Designing a minibinder against Leptospira 4a-hydroxytetrahydrobiopterin dehydratase

This site poses two chemical problems at once. A helix presents a greasy face bordered by charges, and beside it the edge of a strand offers backbone groups for hydrogen bonding. One small protein has to meet both surfaces.

Our target is 4a-hydroxytetrahydrobiopterin dehydratase from Leptospira, or possibly one domain of it: MRELPKNLNDSEIQDILQSYKDWKFETKDGISFFIFIREFKNFKEAFGFLTKLALVSEKLDHHAEIWNEYNKVRLKLFTHETNSITTRDKDFITKLMDNQNRFRSVSIKKAGVGNQLRLFDFSVKN

We start from this 64-residue minibinder: SEVEEVLQAIADAIENPDSTKEEIVEMAERAIAVVKDDDEAMKELVGLLKRAMERNGGKVHMKF

Predicted complex (target, then binder):
């Protein structure tokens, strides 16, 4: 009895698109989904992104359809269980595009900014 | 070598039912620094992660 995730409304969709310019919204054959397309500077940069993409997918147990050809990456993302865009897709995009050091390192004590609790890199202090 | 040991540990963790996703993620994140200058090792790391995603229902089409 798995609880289905909640669909995003138009305002939530627009907030995501404004926050993350690499992502686009499409509707095809009655199904809405997010699309990400990016050509990276080189193979190494695409590879780093693909690695992070894989890690986020496994951590969230939520997977985009992935196409990669050398330095080019395309993602198609929606929630298959609901055939729509849901909070799981929002969480996925947010996590994937998160550029905070806390994920890879510990933050220093910064005034009023995201502090790092269970972070991997830098300054494992809190 | 360190590269081979790191990649083997990840491969073993992916196949181990007792390994958590958090453990595999942490291992893979550390592996990035180890393999970053070794193209063949990076390909193997991404291939391992592709296998993990496919086993969880992911559709992955990679060519490098």

The binder lays its second and third helices against the target's helix and pairs its own strand with the target's. Every structure and outcome here is a computer prediction, and nothing is measured. We compare each variant with the parent, meaning the best design so far.

1. Following M42F/K63R, the binder is predicted to bind more weakly. In the parent, M42 in the third helix rests on target F47, while K63 in the strand pairs its backbone with target N68 and Y70. Both swaps keep their chemical class but add bulk. The variant cannot be placed reliably, so the cause is unclear, and the parent stays.

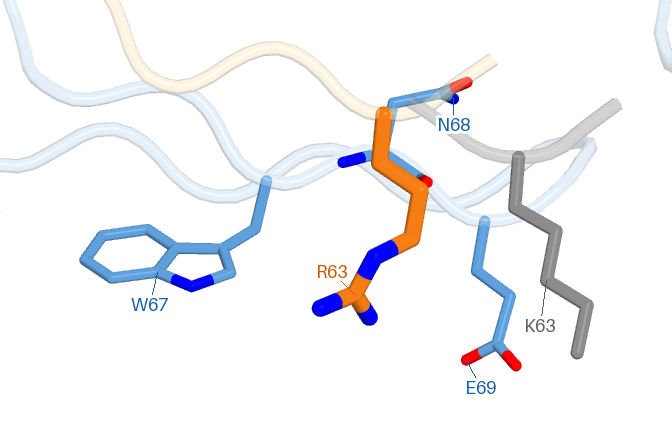
Binder K63R overlaid on the parent's pose near target W67, N68 and E69, with the old side chain gray, the new one orange and target residues blue. In every panel, a dashed line is a polar contact in that particular model; the text goes by what most predictions agree on, which may be fewer bonds.

2. If we make K21A/V46A, the binder is expected to bind about as strongly. Binder position 21, in the second helix, trades a salt bridge with target D61 for contact with E58. In the third helix, A46 keeps target F47 and adds F43 as the binder shifts. Gains may offset losses, and we keep neither swap.

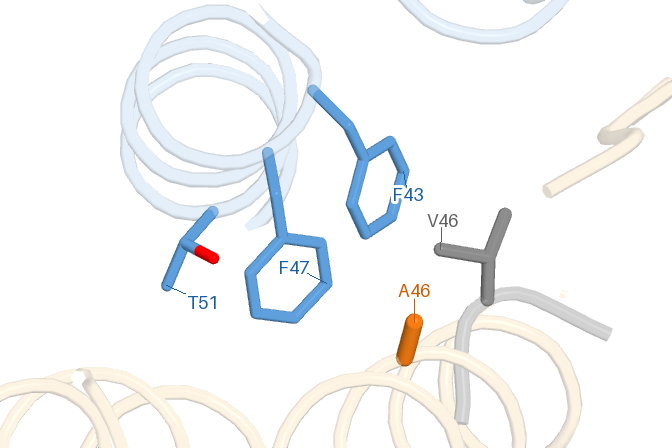
Binder V46A beside target F43, F47 and T51.

3. For the binder carrying M62H/F64W, predicted association is strongly disfavored relative to the parent. The parent's strand residue M62 lies against target L50 and N68, and its terminal F64 against F47. A polar ring beside leucine, or an oversized final ring, could fit poorly, but we have no trustworthy structure to check. Both are dropped.

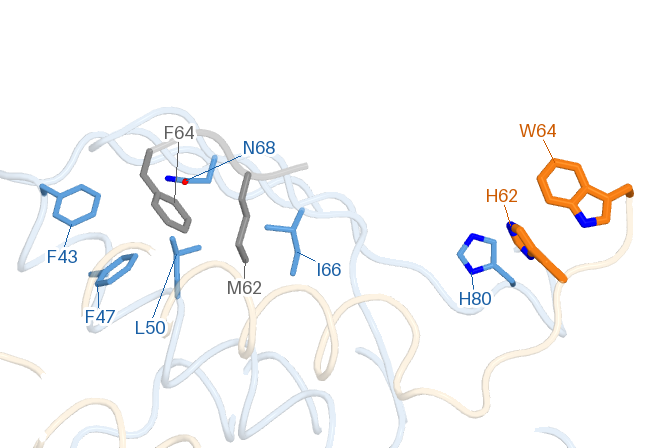
Binder M62H/F64W overlaid on the parent's pose, with target F43, F47, L50 and N68.

4. M53S/N56K produces looser predicted binding than the parent. In the binder's third helix, M53 spans target A54, E58, H63 and I66, and N56 hydrogen bonds to E58. Serine probably covers less of that surface, and lysine may miss the hydrogen bond, though the new arrangement is uncertain. The parent stands.

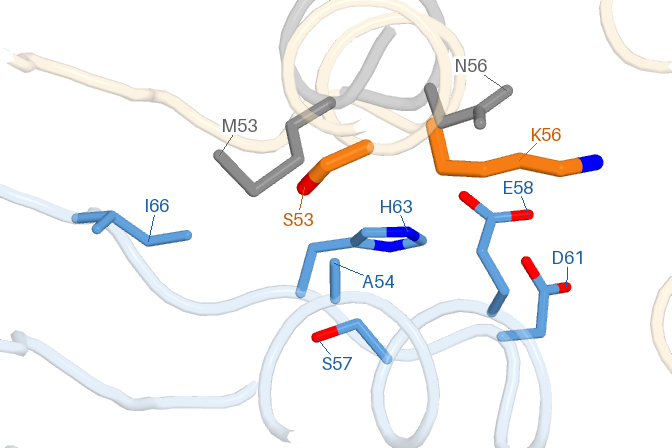
Binder M53S/N56K among target A54, E58, H63 and I66.

5. For L49F/A52V, the predicted call is worse. Both sit in the binder's third helix, where L49 meets target T51 and A54, and A52 only grazes target E58. Enlarging both may crowd this parent's interface, but without a dependable pose we cannot blame either alone. We keep neither.

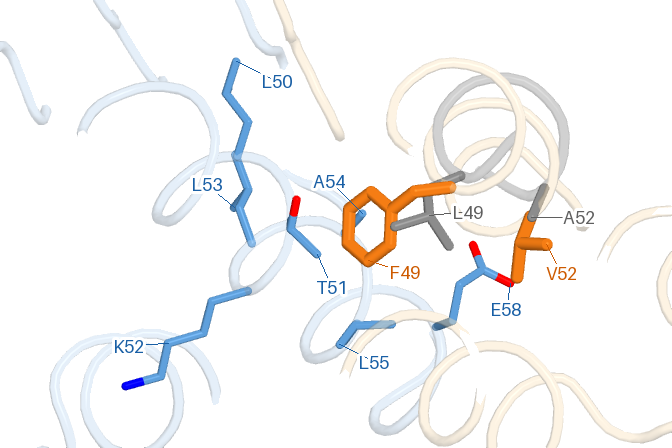
Binder L49F/A52V overlaid on the parent's pose, with target T51, A54 and E58.

6. Following N56D/G58M, modelled binding is weaker, so the parent remains. Binder N56 hydrogen bonds to target E58, and the binder's loop residue G58 just brushes target H63. Aspartate would put a negative charge beside that glutamate. Repulsion is plausible, although the variant's contacts are unresolved and the swaps come together.

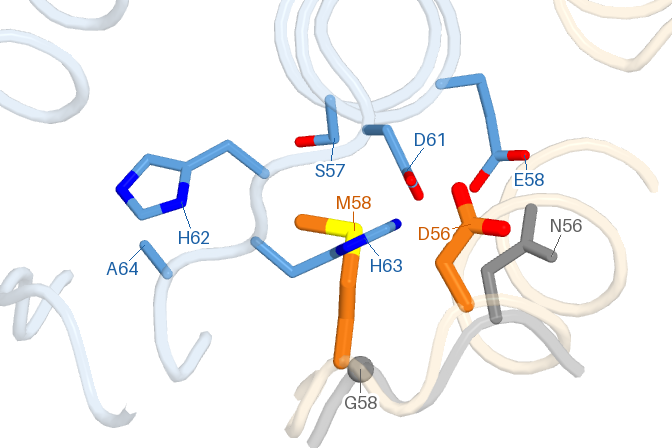
Binder N56D/G58M overlaid on the parent's pose, with target S57, E58 and H63.

7. If the binder takes K59H/K63E, it is predicted to bind less strongly. Both parent lysines pair through their backbones with the target strand, with K59 alongside target E65 and K63 alongside E69. No clear pose emerges, but making the strand more negative beside those glutamates may be costly. We discard the pair.

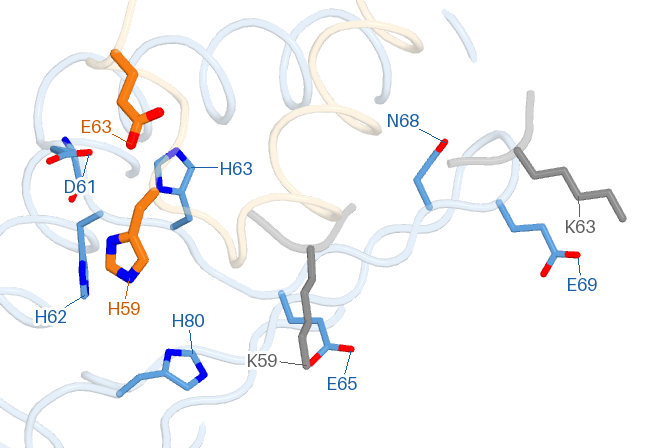
Binder K59H/K63E overlaid on the parent's pose, with target E65, N68 and E69.

8. With M42I/V60R, computed association is disfavored, and the parent holds. Binder M42 contacts target F47, and the binder's strand residue V60 sits against target I66. Arginine would bring a long, charged chain to that nonpolar contact. This is only a possible cause, since the swaps are paired and the variant's placement is doubtful.

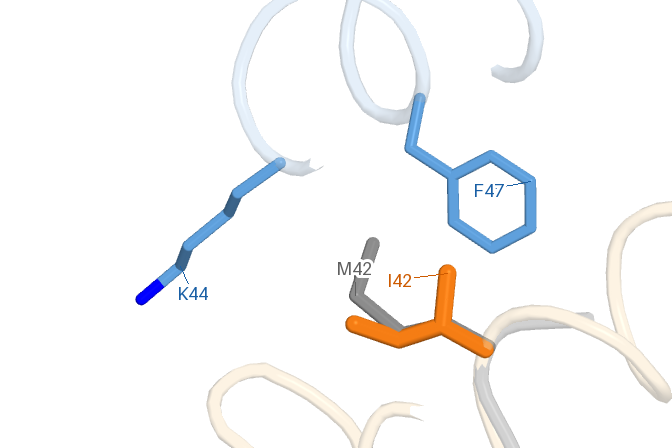
Binder M42I overlaid on the parent's pose, with target K44 and F47.

9. L49Q/F64K, compared with the parent, gives looser modelled binding. Binder L49 covers target T51 and A54, and binder F64 leans on target F47. Both replacements are polar and would presumably rather face water than this greasy helix, though their contacts cannot be assigned. Neither goes forward.

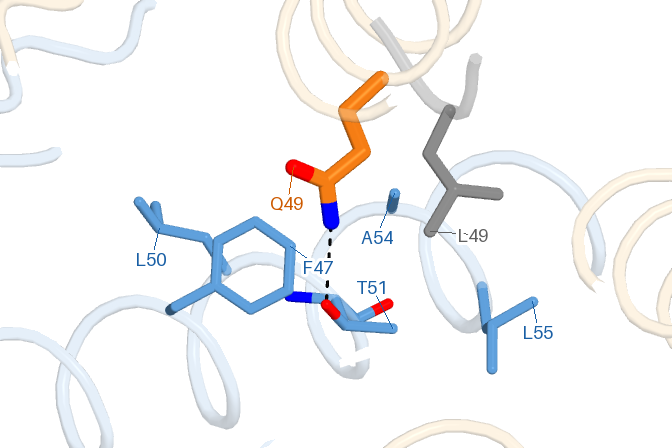
Binder L49Q facing target F47, L50, T51 and A54.

10. For K21F/A33E, the predicted call is far better. Binder position 21 gives up its salt bridge to target D61 and lays a ring on A54 and E58. Further along the second helix, position 33, previously without a steady partner, forms a salt bridge with target K44. The binder shifts, bringing its V25 onto target T51 and A54 while some other contacts lapse. Holding the helix at two separate points may explain the gain. This becomes the parent.

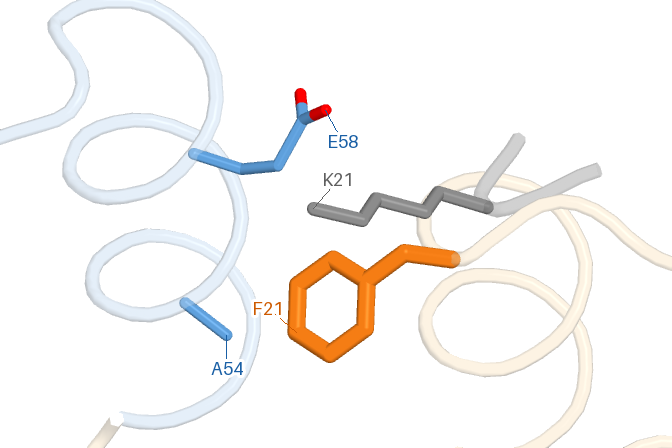
Binder K21F by target A54 and E58, with the old binder overlaid on the new pose.

11. Following E22D/G57S, the binder is expected to bind more weakly. Shortening binder residue 22, in the second helix, nearly removes its contact with target L55. In the loop, S57 meets target H63 more fully than glycine does, but the binder moves and its K59 loses a salt bridge to target E65. The losses seem to dominate, and the parent stays.

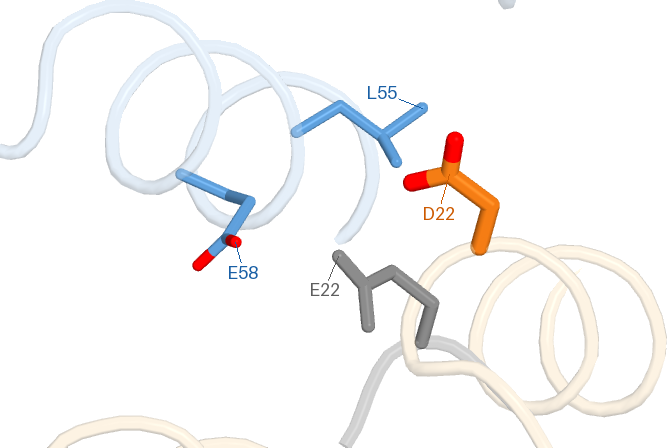
Binder E22D beside target L55 and E58.

12. If we introduce L45R/G57K, the binder is predicted to bind far less strongly. The parent's L45, in the third helix, presses on target F47, while its G57 skims target H63. We get no reliable pose, but replacing a snug hydrocarbon with a charged chain is a reasonable suspect. We drop both.

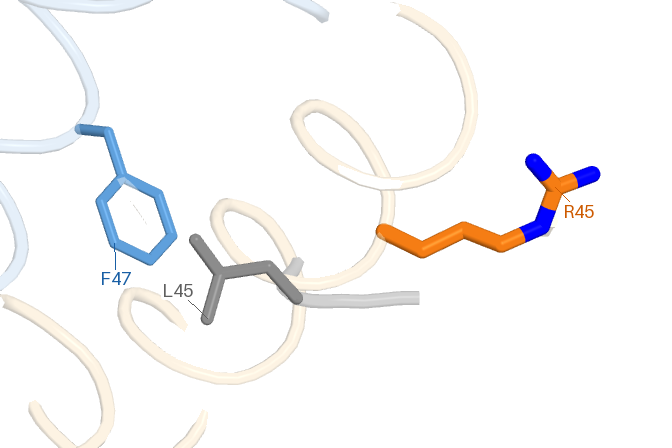
Binder L45R overlaid on the parent's pose at target F47.

13. For the binder carrying E33A/L45Y, modelled association is strongly disfavored. Alanine cannot keep the salt bridge from binder E33 to target K44, and tyrosine may not fit leucine's place against target F47. With the new geometry uncertain, either or both could be responsible. The parent is unchanged.

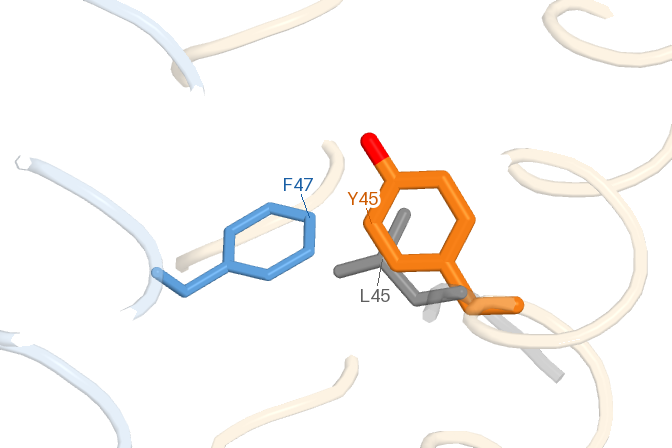
Binder L45Y overlaid on the parent's pose at target F47.

14. K36E/L49F produces tighter predicted binding than the parent. Binder position 36, in the second helix, goes from no lasting contact to a salt bridge with target K44. Binder F49 keeps leucine's contacts with target F47 and L50 and also reaches T51 and A54, although the binder's K59 loses its bridge to target E65. Recall that L49F fares worse in variant 5, so its companion swap or the surrounding pose probably matters. Both swaps go forward.

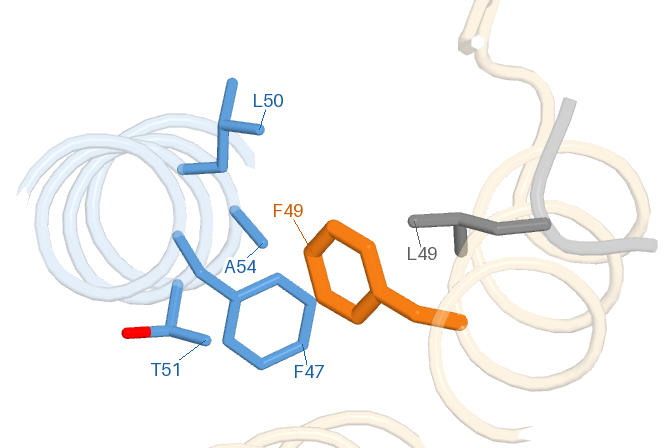
Binder L49F against target F47, L50, T51 and A54.

15. For E22Y/M42S, the predicted call is no real difference. Binder Y22 keeps glutamate's contacts with target L55 and E58 while removing a like charge near the latter. Binder S42 still touches target F43, as methionine does. Both positions may be tolerant here, or their effects may cancel. We retain the parent.

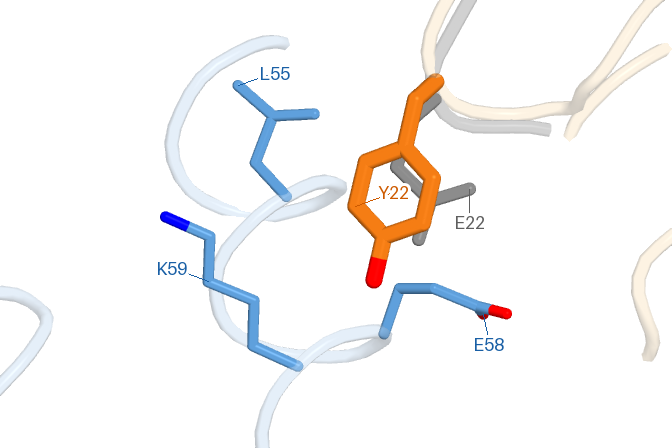
Binder E22Y near target L55, E58 and K59.

16. Following V46H/G58M, the binder is predicted to bind more strongly. Binder H46 preserves valine's contact with target F43 and adds a hydrogen bond to N68. Binder M58 reaches target H63, where glycine has no steady contact. As the pose adjusts, binder K59 regains its bridge to target E65 and binder M53 leaves target A54. We carry both swaps forward, and the result hints that N56D may be the trouble in variant 6.

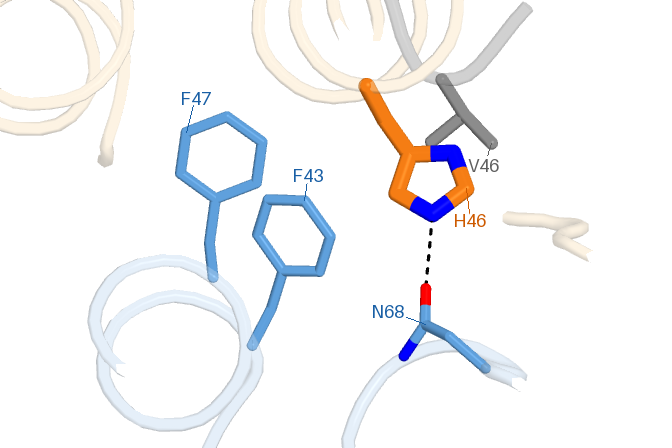
Binder V46H with target F43, F47 and N68.

17. If we make I32F/M58F, the binder is expected to bind about as strongly. In the second helix, F32 meets the same target residues as isoleucine: F43, K44 and F47. Binder F58 spreads beyond target H63 to A54, S57, E58 and I66, but binder E33 loses its bridge to target K44, perhaps cancelling any benefit. The parent stays.

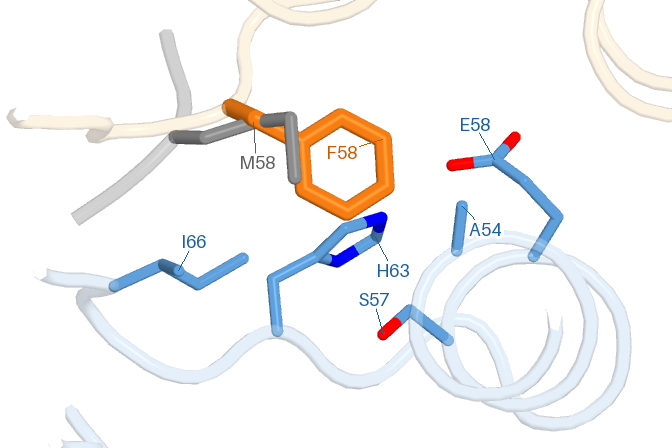
Binder M58F among target A54, S57, E58, H63 and I66.

18. For the binder carrying V25A/K59R, computed association is on par with the parent. Binder A25 keeps target L55 but loses T51 and A54. Binder R59 preserves the backbone pairing and exchanges the salt bridge with target E65 for a hydrogen bond to H80. The changes appear to balance, and neither is kept.

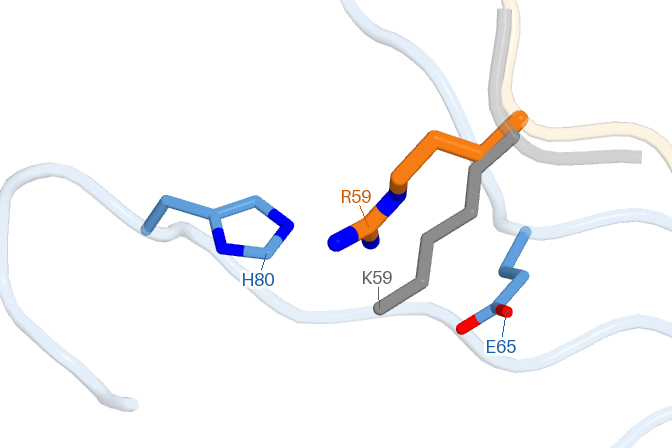
Binder K59R with target E65 and H80.

The best design overall is variant 16, which carries K21F/A33E/K36E/V46H/L49F/G58M and is predicted to bind far better than the start.

Here is its sequence: SEVEEVLQAIADAIENPDSTFEEIVEMAERAIEVVEDDDEAMKELHGLFKRAMERNGMKVHMKF

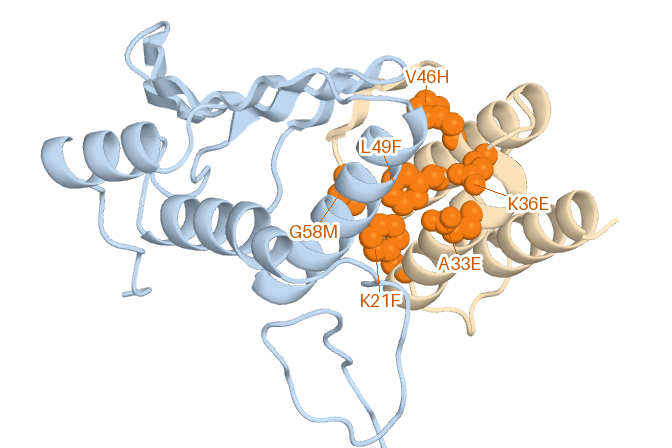
The final complex, with the target pale blue, the binder pale orange and side chains that differ from the start as orange spheres.

So what does this target want? Along its helix, the predictions favor hydrophobic cover: binder F21 over target A54 and E58, binder V25 over T51, A54 and L55, and binder I32, L45 and F49 around F47. At the borders they favor matched polar groups, with binder E33 and E36 facing target K44, and binder H46 and N56 hydrogen bonding to target N68 and E58 respectively. Binder M58 adds a flexible contact with target H63. Because the swaps come in pairs, these preferences are inferred from combinations.

Along the strand, the predictions favor backbone pairing from binder K59, H61 and K63 to target I66, N68 and Y70, with a basic side chain near target E65 and nonpolar ones at binder positions 60, 62 and 64. They argue against acids at binder positions 56 and 63, which face target glutamates, and against charged or strongly polar replacements at positions 45, 49, 60 and 64. Extra bulk alone does not reliably improve predicted binding, even when it reaches more of the target.